Biochemist: The target is BHK69_03685, a UPF0235 protein from Alphaproteobacteria, or possibly one domain of it.

Target sequence: MPAWRESPDGLLLSVRLTPRGGRDGLDGVETLADGREVLKVRVRASPSDGEANAALVALLAKLLGLPRSRVTLVAGASARSKTVLLEGDSATLLARLAAFLAAG

Starting nanobody: QVQLVESGGGLVQAGGSLRLSCAASERILRLYNMGWFRQAPGKEREFVAAISLVGGKTDYADSVKGRFTISRDNNKNTISLQMNSLKPEDTAVYYCAAIPVFSSFRREERYEHWGQGTQVTVSS

Where is the site?

Structural biologist: It spans the target's N-terminal segment around W4, strand residues including V29 and E37, and a helical face from A91 to A102. Both chains are numbered sequentially, without an antibody scheme. Every structure and outcome here is computed, not measured. Each variant is compared with the reference, the best design so far.

Biochemist: Start with L31I, F102K and R110K. Binder L31 touches the target's W4 and A91, F102 sits among its W4, V29, L94, L97, A98 and L101, and R110 pairs with its E37.

Structural biologist: The variant ranks far lower, with no reliable placement. Burying lysine in that greasy pocket is a likely cost, though three swaps share the result.

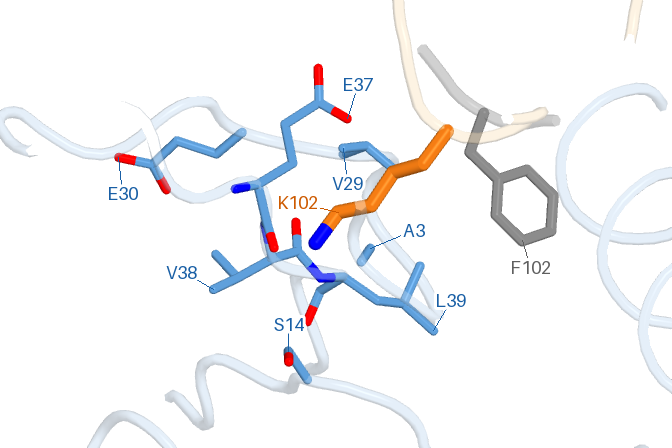
F102K overlaid on the earlier pose near target V29, E37 and L39, with the old side chain gray, the new orange and target residues blue. These views use one predicted model apiece and draw its polar contacts as dashes; the text goes by what most predictions agree on, which may be fewer bonds.

Biochemist: What about V101A and R110Y? V101 rests on target W4 and L94; R110 also hydrogen-bonds to the target's G35 backbone.

Structural biologist: The modelled interaction gets stronger, making this the reference. A101 keeps only a backbone bond to W4. Y110 gives up the salt bridge but lies against target M1, P2 and E37, bonding to the M1 and G35 backbones. That broader fit may outweigh the losses.

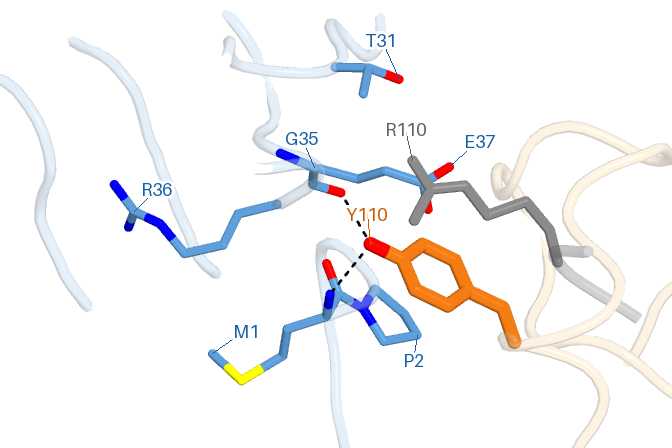
R110Y beside target M1, P2, G35 and E37.

Biochemist: Next come F102G, Y110R and E112Q. F102 fills the pocket, Y110 has those new contacts, and E112 grazes target P2.

Structural biologist: The predicted effect is strongly negative, and the pose is uncertain. Glycine would leave the pocket empty, a plausible cause.

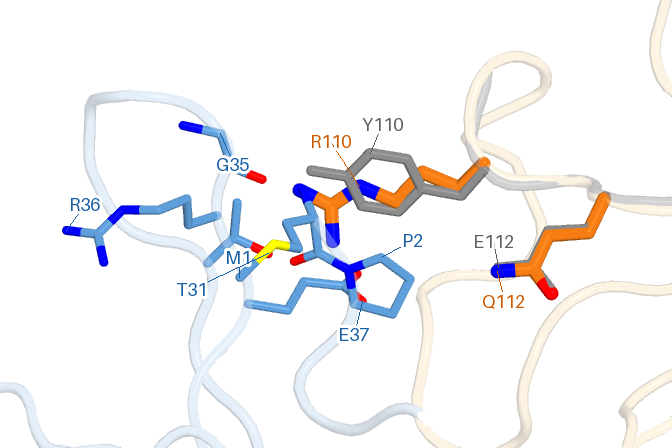
Y110R and E112Q on the earlier pose, near target P2, G35 and E37.

Biochemist: And L31F with S104N? L31 now meets target W4, S90, A91 and L94, while S104 makes a backbone bond to E37.

Structural biologist: It ranks lower. F31 adds target E6 and N104 keeps the bond, but binder Y110 loses its M1 bond and P2 contact, and R107 its G35 bond. Those losses may outweigh the extra packing.

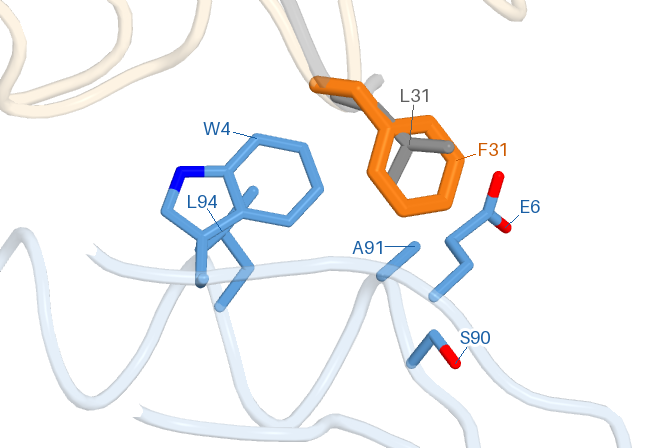
L31F among target W4, E6, A91 and L94.

Biochemist: Suppose S104N, at that E37 contact, comes with F102L in the pocket.

Structural biologist: This ranks higher and becomes the reference. L102 holds target W4, L94, L97 and A98, releasing V29 and L101. N104 keeps the backbone bond, and binder V54 gains target A95. A smaller hydrophobic group may seat more comfortably, but neither swap is isolated.

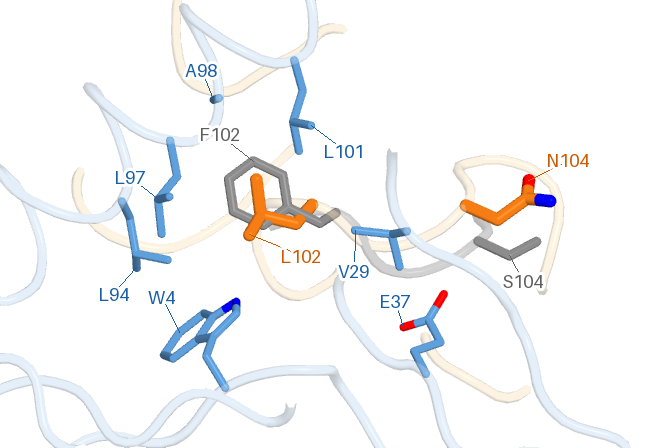
F102L and S104N with target W4, E37, L94 and L97.

Biochemist: Now N33D, A101V and S103Y. N33 has no consistent partner, A101 bonds to target W4, and S103 to target E37.

Structural biologist: The predicted effect is positive, so all three carry forward. D33 stays unengaged, while V101 restores packing on W4 and L94. Y103 bonds to E37 and the target's A3 backbone, lying against both and V29. Its ring and hydroxyl seem suited to this partly polar edge. Binder Y110 gains a bond to target T31.

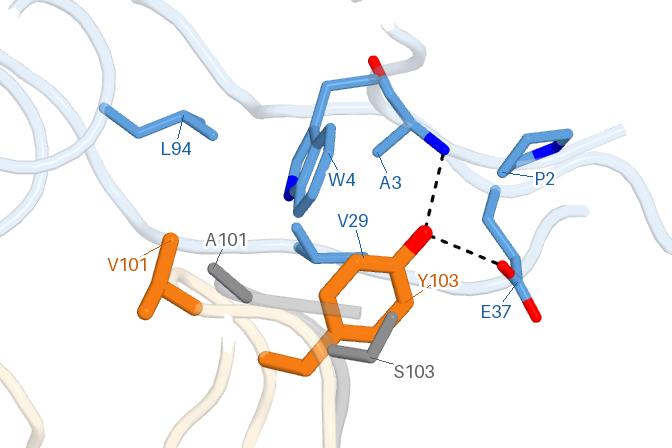
S103Y and A101V against target A3, W4, V29, E37 and L94.

Biochemist: How do L31F and Y110L fare? L31 touches target W4 and A91; Y110 bonds to T31 and leans on E37.

Structural biologist: The modelled interaction gets weaker. F31 adds target E6, S90 and L94, but L110 hardly reaches E37, and binder Y103 loses its bond there. Leucine probably suits this polar spot poorly.

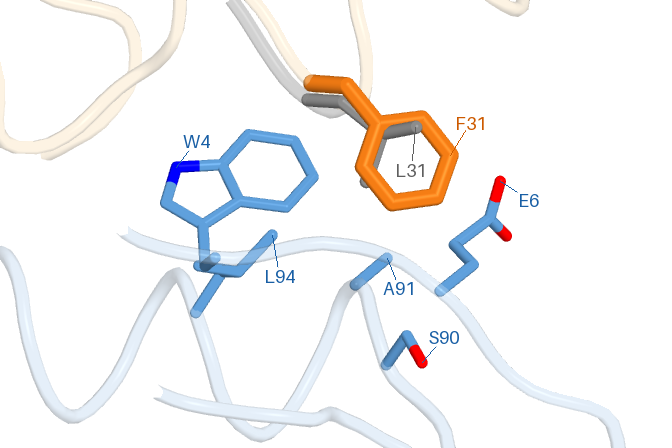
L31F near target W4, E6, S90 and L94.

Biochemist: Take R30V and L102F. R30 lies on target A91, and L102 occupies the pocket.

Structural biologist: That ranks much lower. V30 still touches A91, and F102 adds target L39, L101 and a backbone bond with V29. The contacts don't explain the drop.

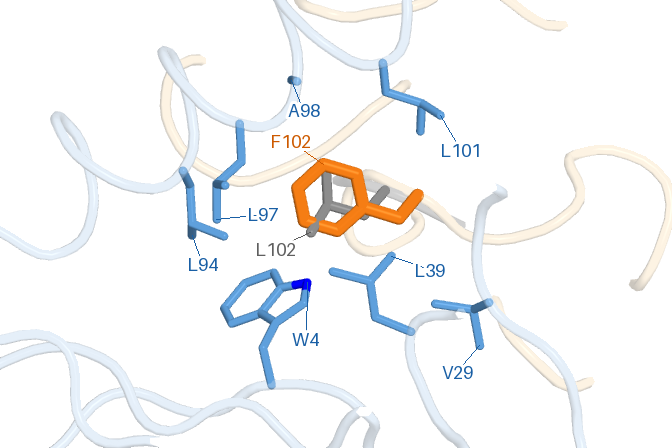
L102F among target W4, V29, L39 and L101.

Biochemist: What of V101A and L102E? Both original residues touch target W4 and L94.

Structural biologist: The predicted effect is sharply negative, with no dependable pose. An earlier reference tolerated A101, so I suspect the charge in the pocket.

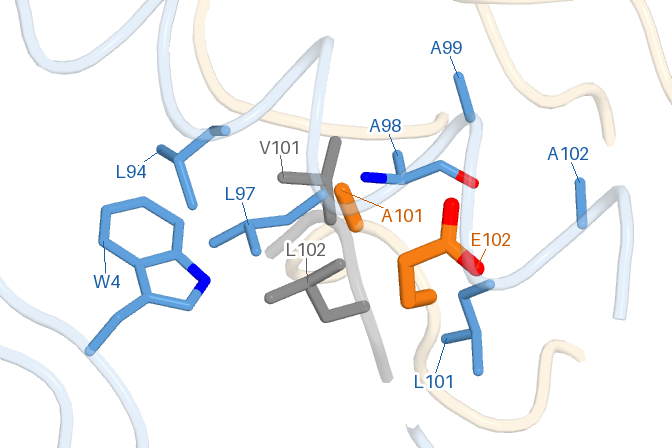
L102E and V101A on the earlier pose, by target W4, L94 and L97.

Biochemist: Then Y103S and Y110R? Y103 covers target A3, V29 and E37; Y110 meets T31 and E37.

Structural biologist: The pair ranks lower. R110 recovers the E37 salt bridge and G35 bond, but S103 retains only its E37 bond. Losing that ring's packing probably matters.

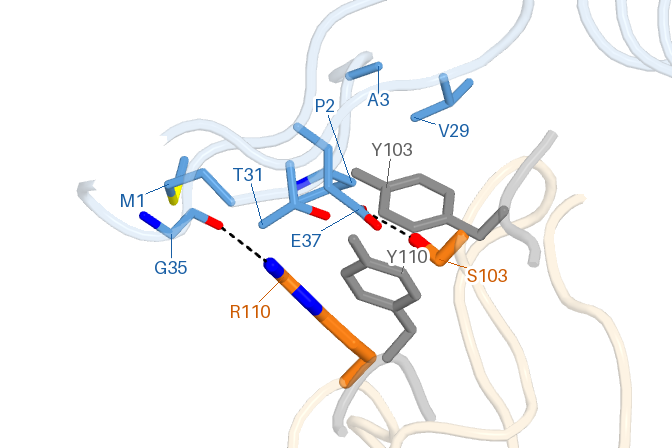
Y110R and Y103S near target A3, V29, G35 and E37.

Biochemist: Consider L29F, L102F and Y103S. Binder L29 has no regular contact, L102 fills the pocket, and Y103 lines its edge.

Structural biologist: It falls far lower in rank, without a trustworthy pose. Undoing the earlier swaps at 102 and 103 may contribute, but L29F's share is unknown.

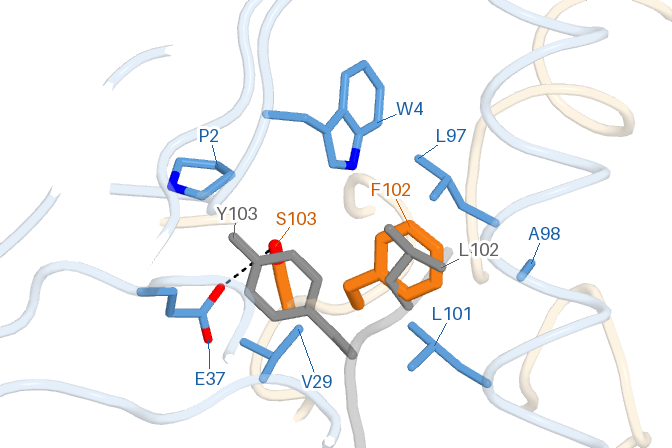
L102F and Y103S with target W4, V29, E37 and L97.

Biochemist: And L31F with Y110R? L31 lies on target W4 and A91, Y110 on T31 and E37.

Structural biologist: The modelled interaction is essentially unchanged, so the reference stays. F31 again adds E6, S90 and L94, while binder R110 and R107 both form salt bridges with E37. Only position 110 differs from the L31F, Y110L variant, so arginine appears to suit this acidic neighbor better than leucine.

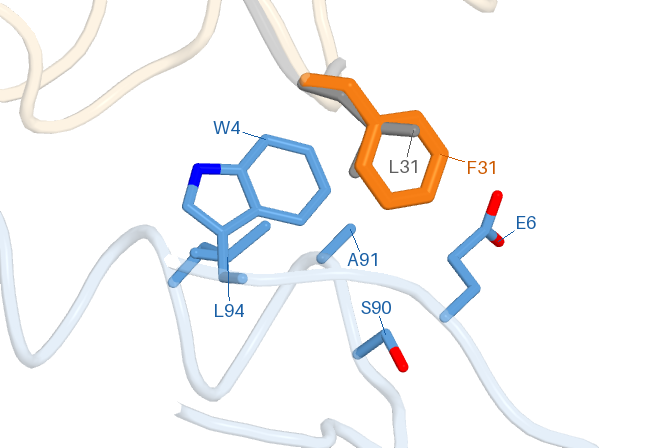
L31F beside target W4, E6, A91 and L94.

Biochemist: What happens with R30Y and Y103L? R30 touches target A91; Y103 bonds to A3 and E37.

Structural biologist: The modelled interaction gets much weaker. The pose shifts, Y30 disengages, L103 touches only target W4, and binder R27 loses its salt bridge with target E6. Leucine cannot replace tyrosine's hydroxyl, which may help position the loop.

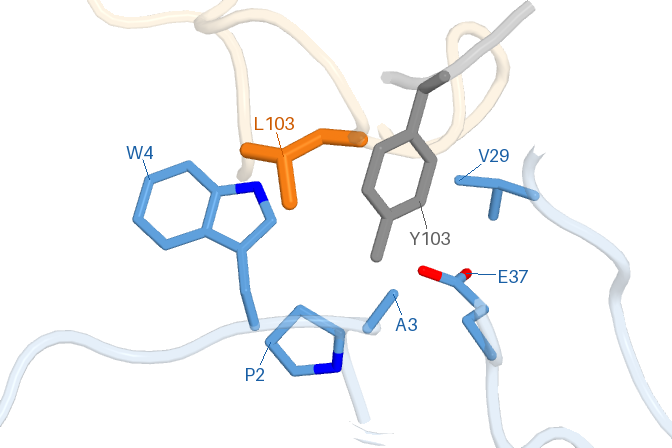
Y103L near target A3, W4, V29 and E37.

Biochemist: Try R30I, L31V and P100S. The originals rest on target A91, W4 or both.

Structural biologist: The predicted effect is heavily negative, and no pose is convincing. Smaller side chains and the loss of proline's stiffness might loosen the fit around W4.

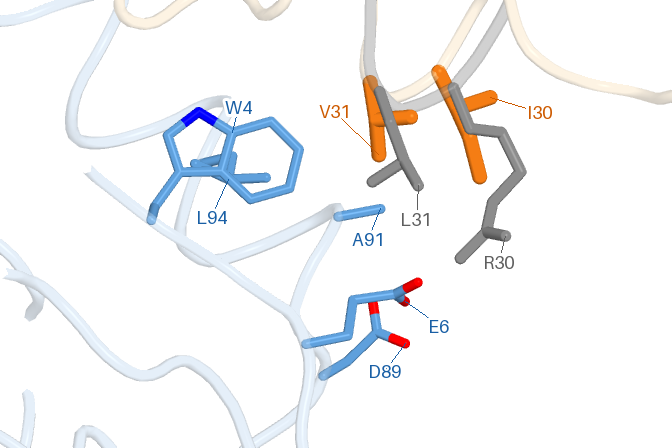
L31V and R30I on the earlier pose, near target W4, D89 and A91.

Biochemist: How about R30Y with V54F? R30 meets target A91, and V54 lies across A95, A98 and A99.

Structural biologist: This ranks far lower. Y30 has no stable contact and F54 loses A95. Binder R27's bridge to E6 disappears in both R30Y variants, hinting that this swap disturbs CDR1.

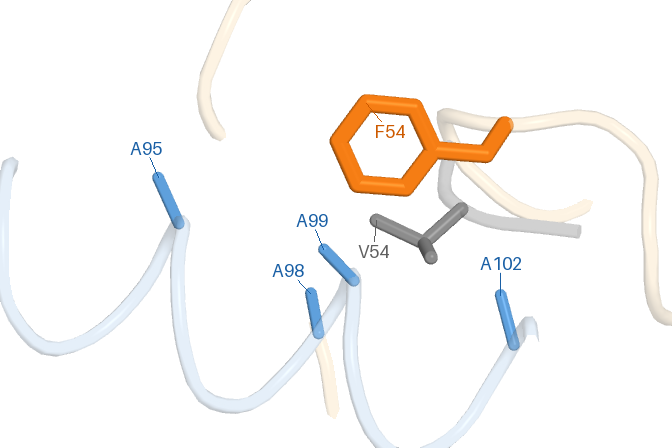
V54F by target A95, A98 and A99, with the old binder laid onto the new pose.

Biochemist: And P100L with V101Y? Both originals press on target W4, V101 also on L94.

Structural biologist: The rank is much lower, the placement unresolved. Bulkier side chains could crowd W4 and disrupt the backbone bond from 101.

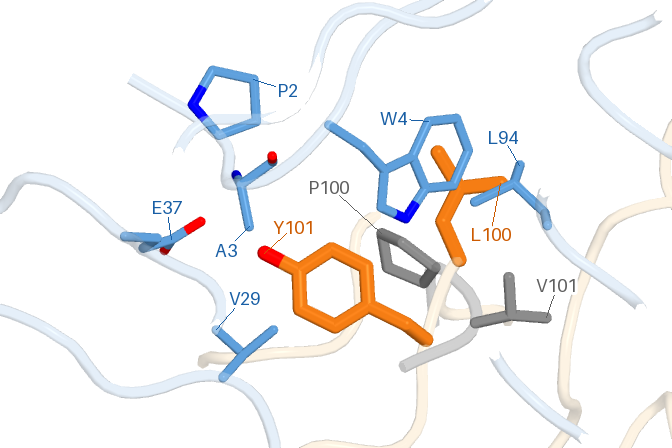
V101Y and P100L on the earlier pose, around target W4 and L94.

Biochemist: What about R30L, at target A91, and Y110H, at target T31 and E37?

Structural biologist: The modelled interaction weakens greatly. L30 only brushes A91; H110 keeps the T31 bond but loses E37 packing. Either loss could contribute, though replacing R30 recurs among the steep drops.

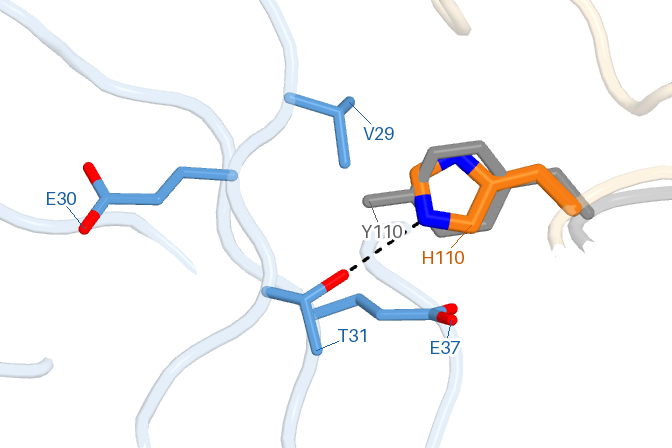
Y110H near target T31 and E37.

Biochemist: And P100D with L102D? P100 touches target W4, and L102 sits in the adjoining pocket.

Structural biologist: The predicted effect is strongly negative, with no credible pose. Two carboxylates would probably be costly to strip of water against this hydrophobic surface.

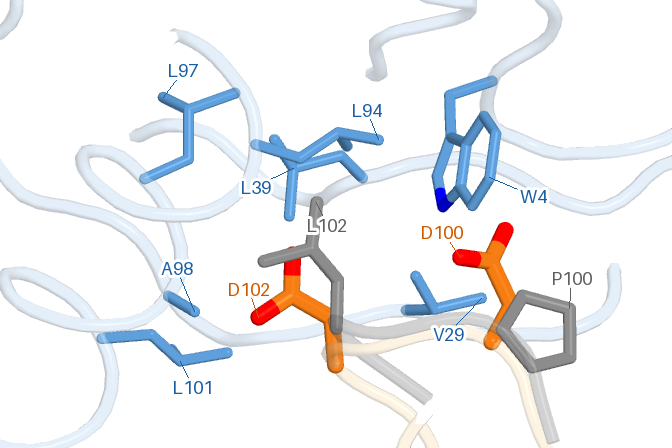
L102D and P100D on the earlier pose, among target W4, L94 and L97.

Biochemist: Which design comes out best?

Structural biologist: The reference carrying N33D, F102L, S103Y, S104N and R110Y. It ranks far higher than the start, with a confidently predicted interface.

Final sequence: QVQLVESGGGLVQAGGSLRLSCAASERILRLYDMGWFRQAPGKEREFVAAISLVGGKTDYADSVKGRFTISRDNNKNTISLQMNSLKPEDTAVYYCAAIPVLYNFRREEYYEHWGQGTQVTVSS

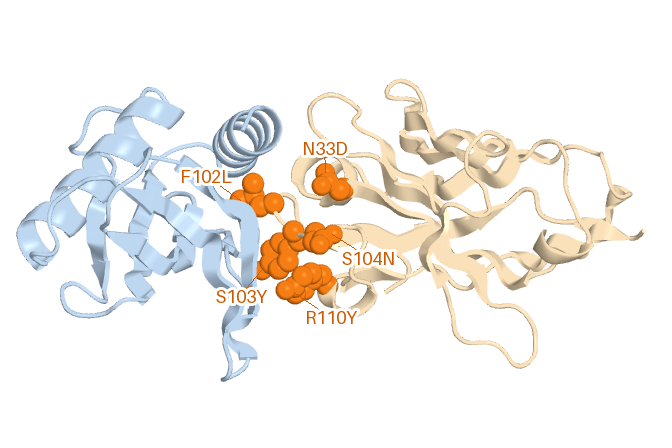
The final complex, target pale blue and binder pale orange, with side chains that differ from the start as orange spheres.

Biochemist: So what does this target want?

Structural biologist: The predictions favor a hydrophobic CDR3 core: P100 and a compact residue at 101 against target W4, and leucine at 102 in the pocket of W4, L94, L97 and A98. At the rim, they favor tyrosine at 103, bonding to target A3 and E37, and tyrosine or perhaps arginine at 110 near E37. Binder L31 and V54 cover the helical face, and R27 pairs with target E6. R30 looks worth keeping, although its contacts don't show why.

They disfavor charge or glycine at 102, leucine at 103 or 110, and replacing P100. Extra packing alone, as with F31, brings no predicted gain. Since swaps always come in groups, each preference remains an inference.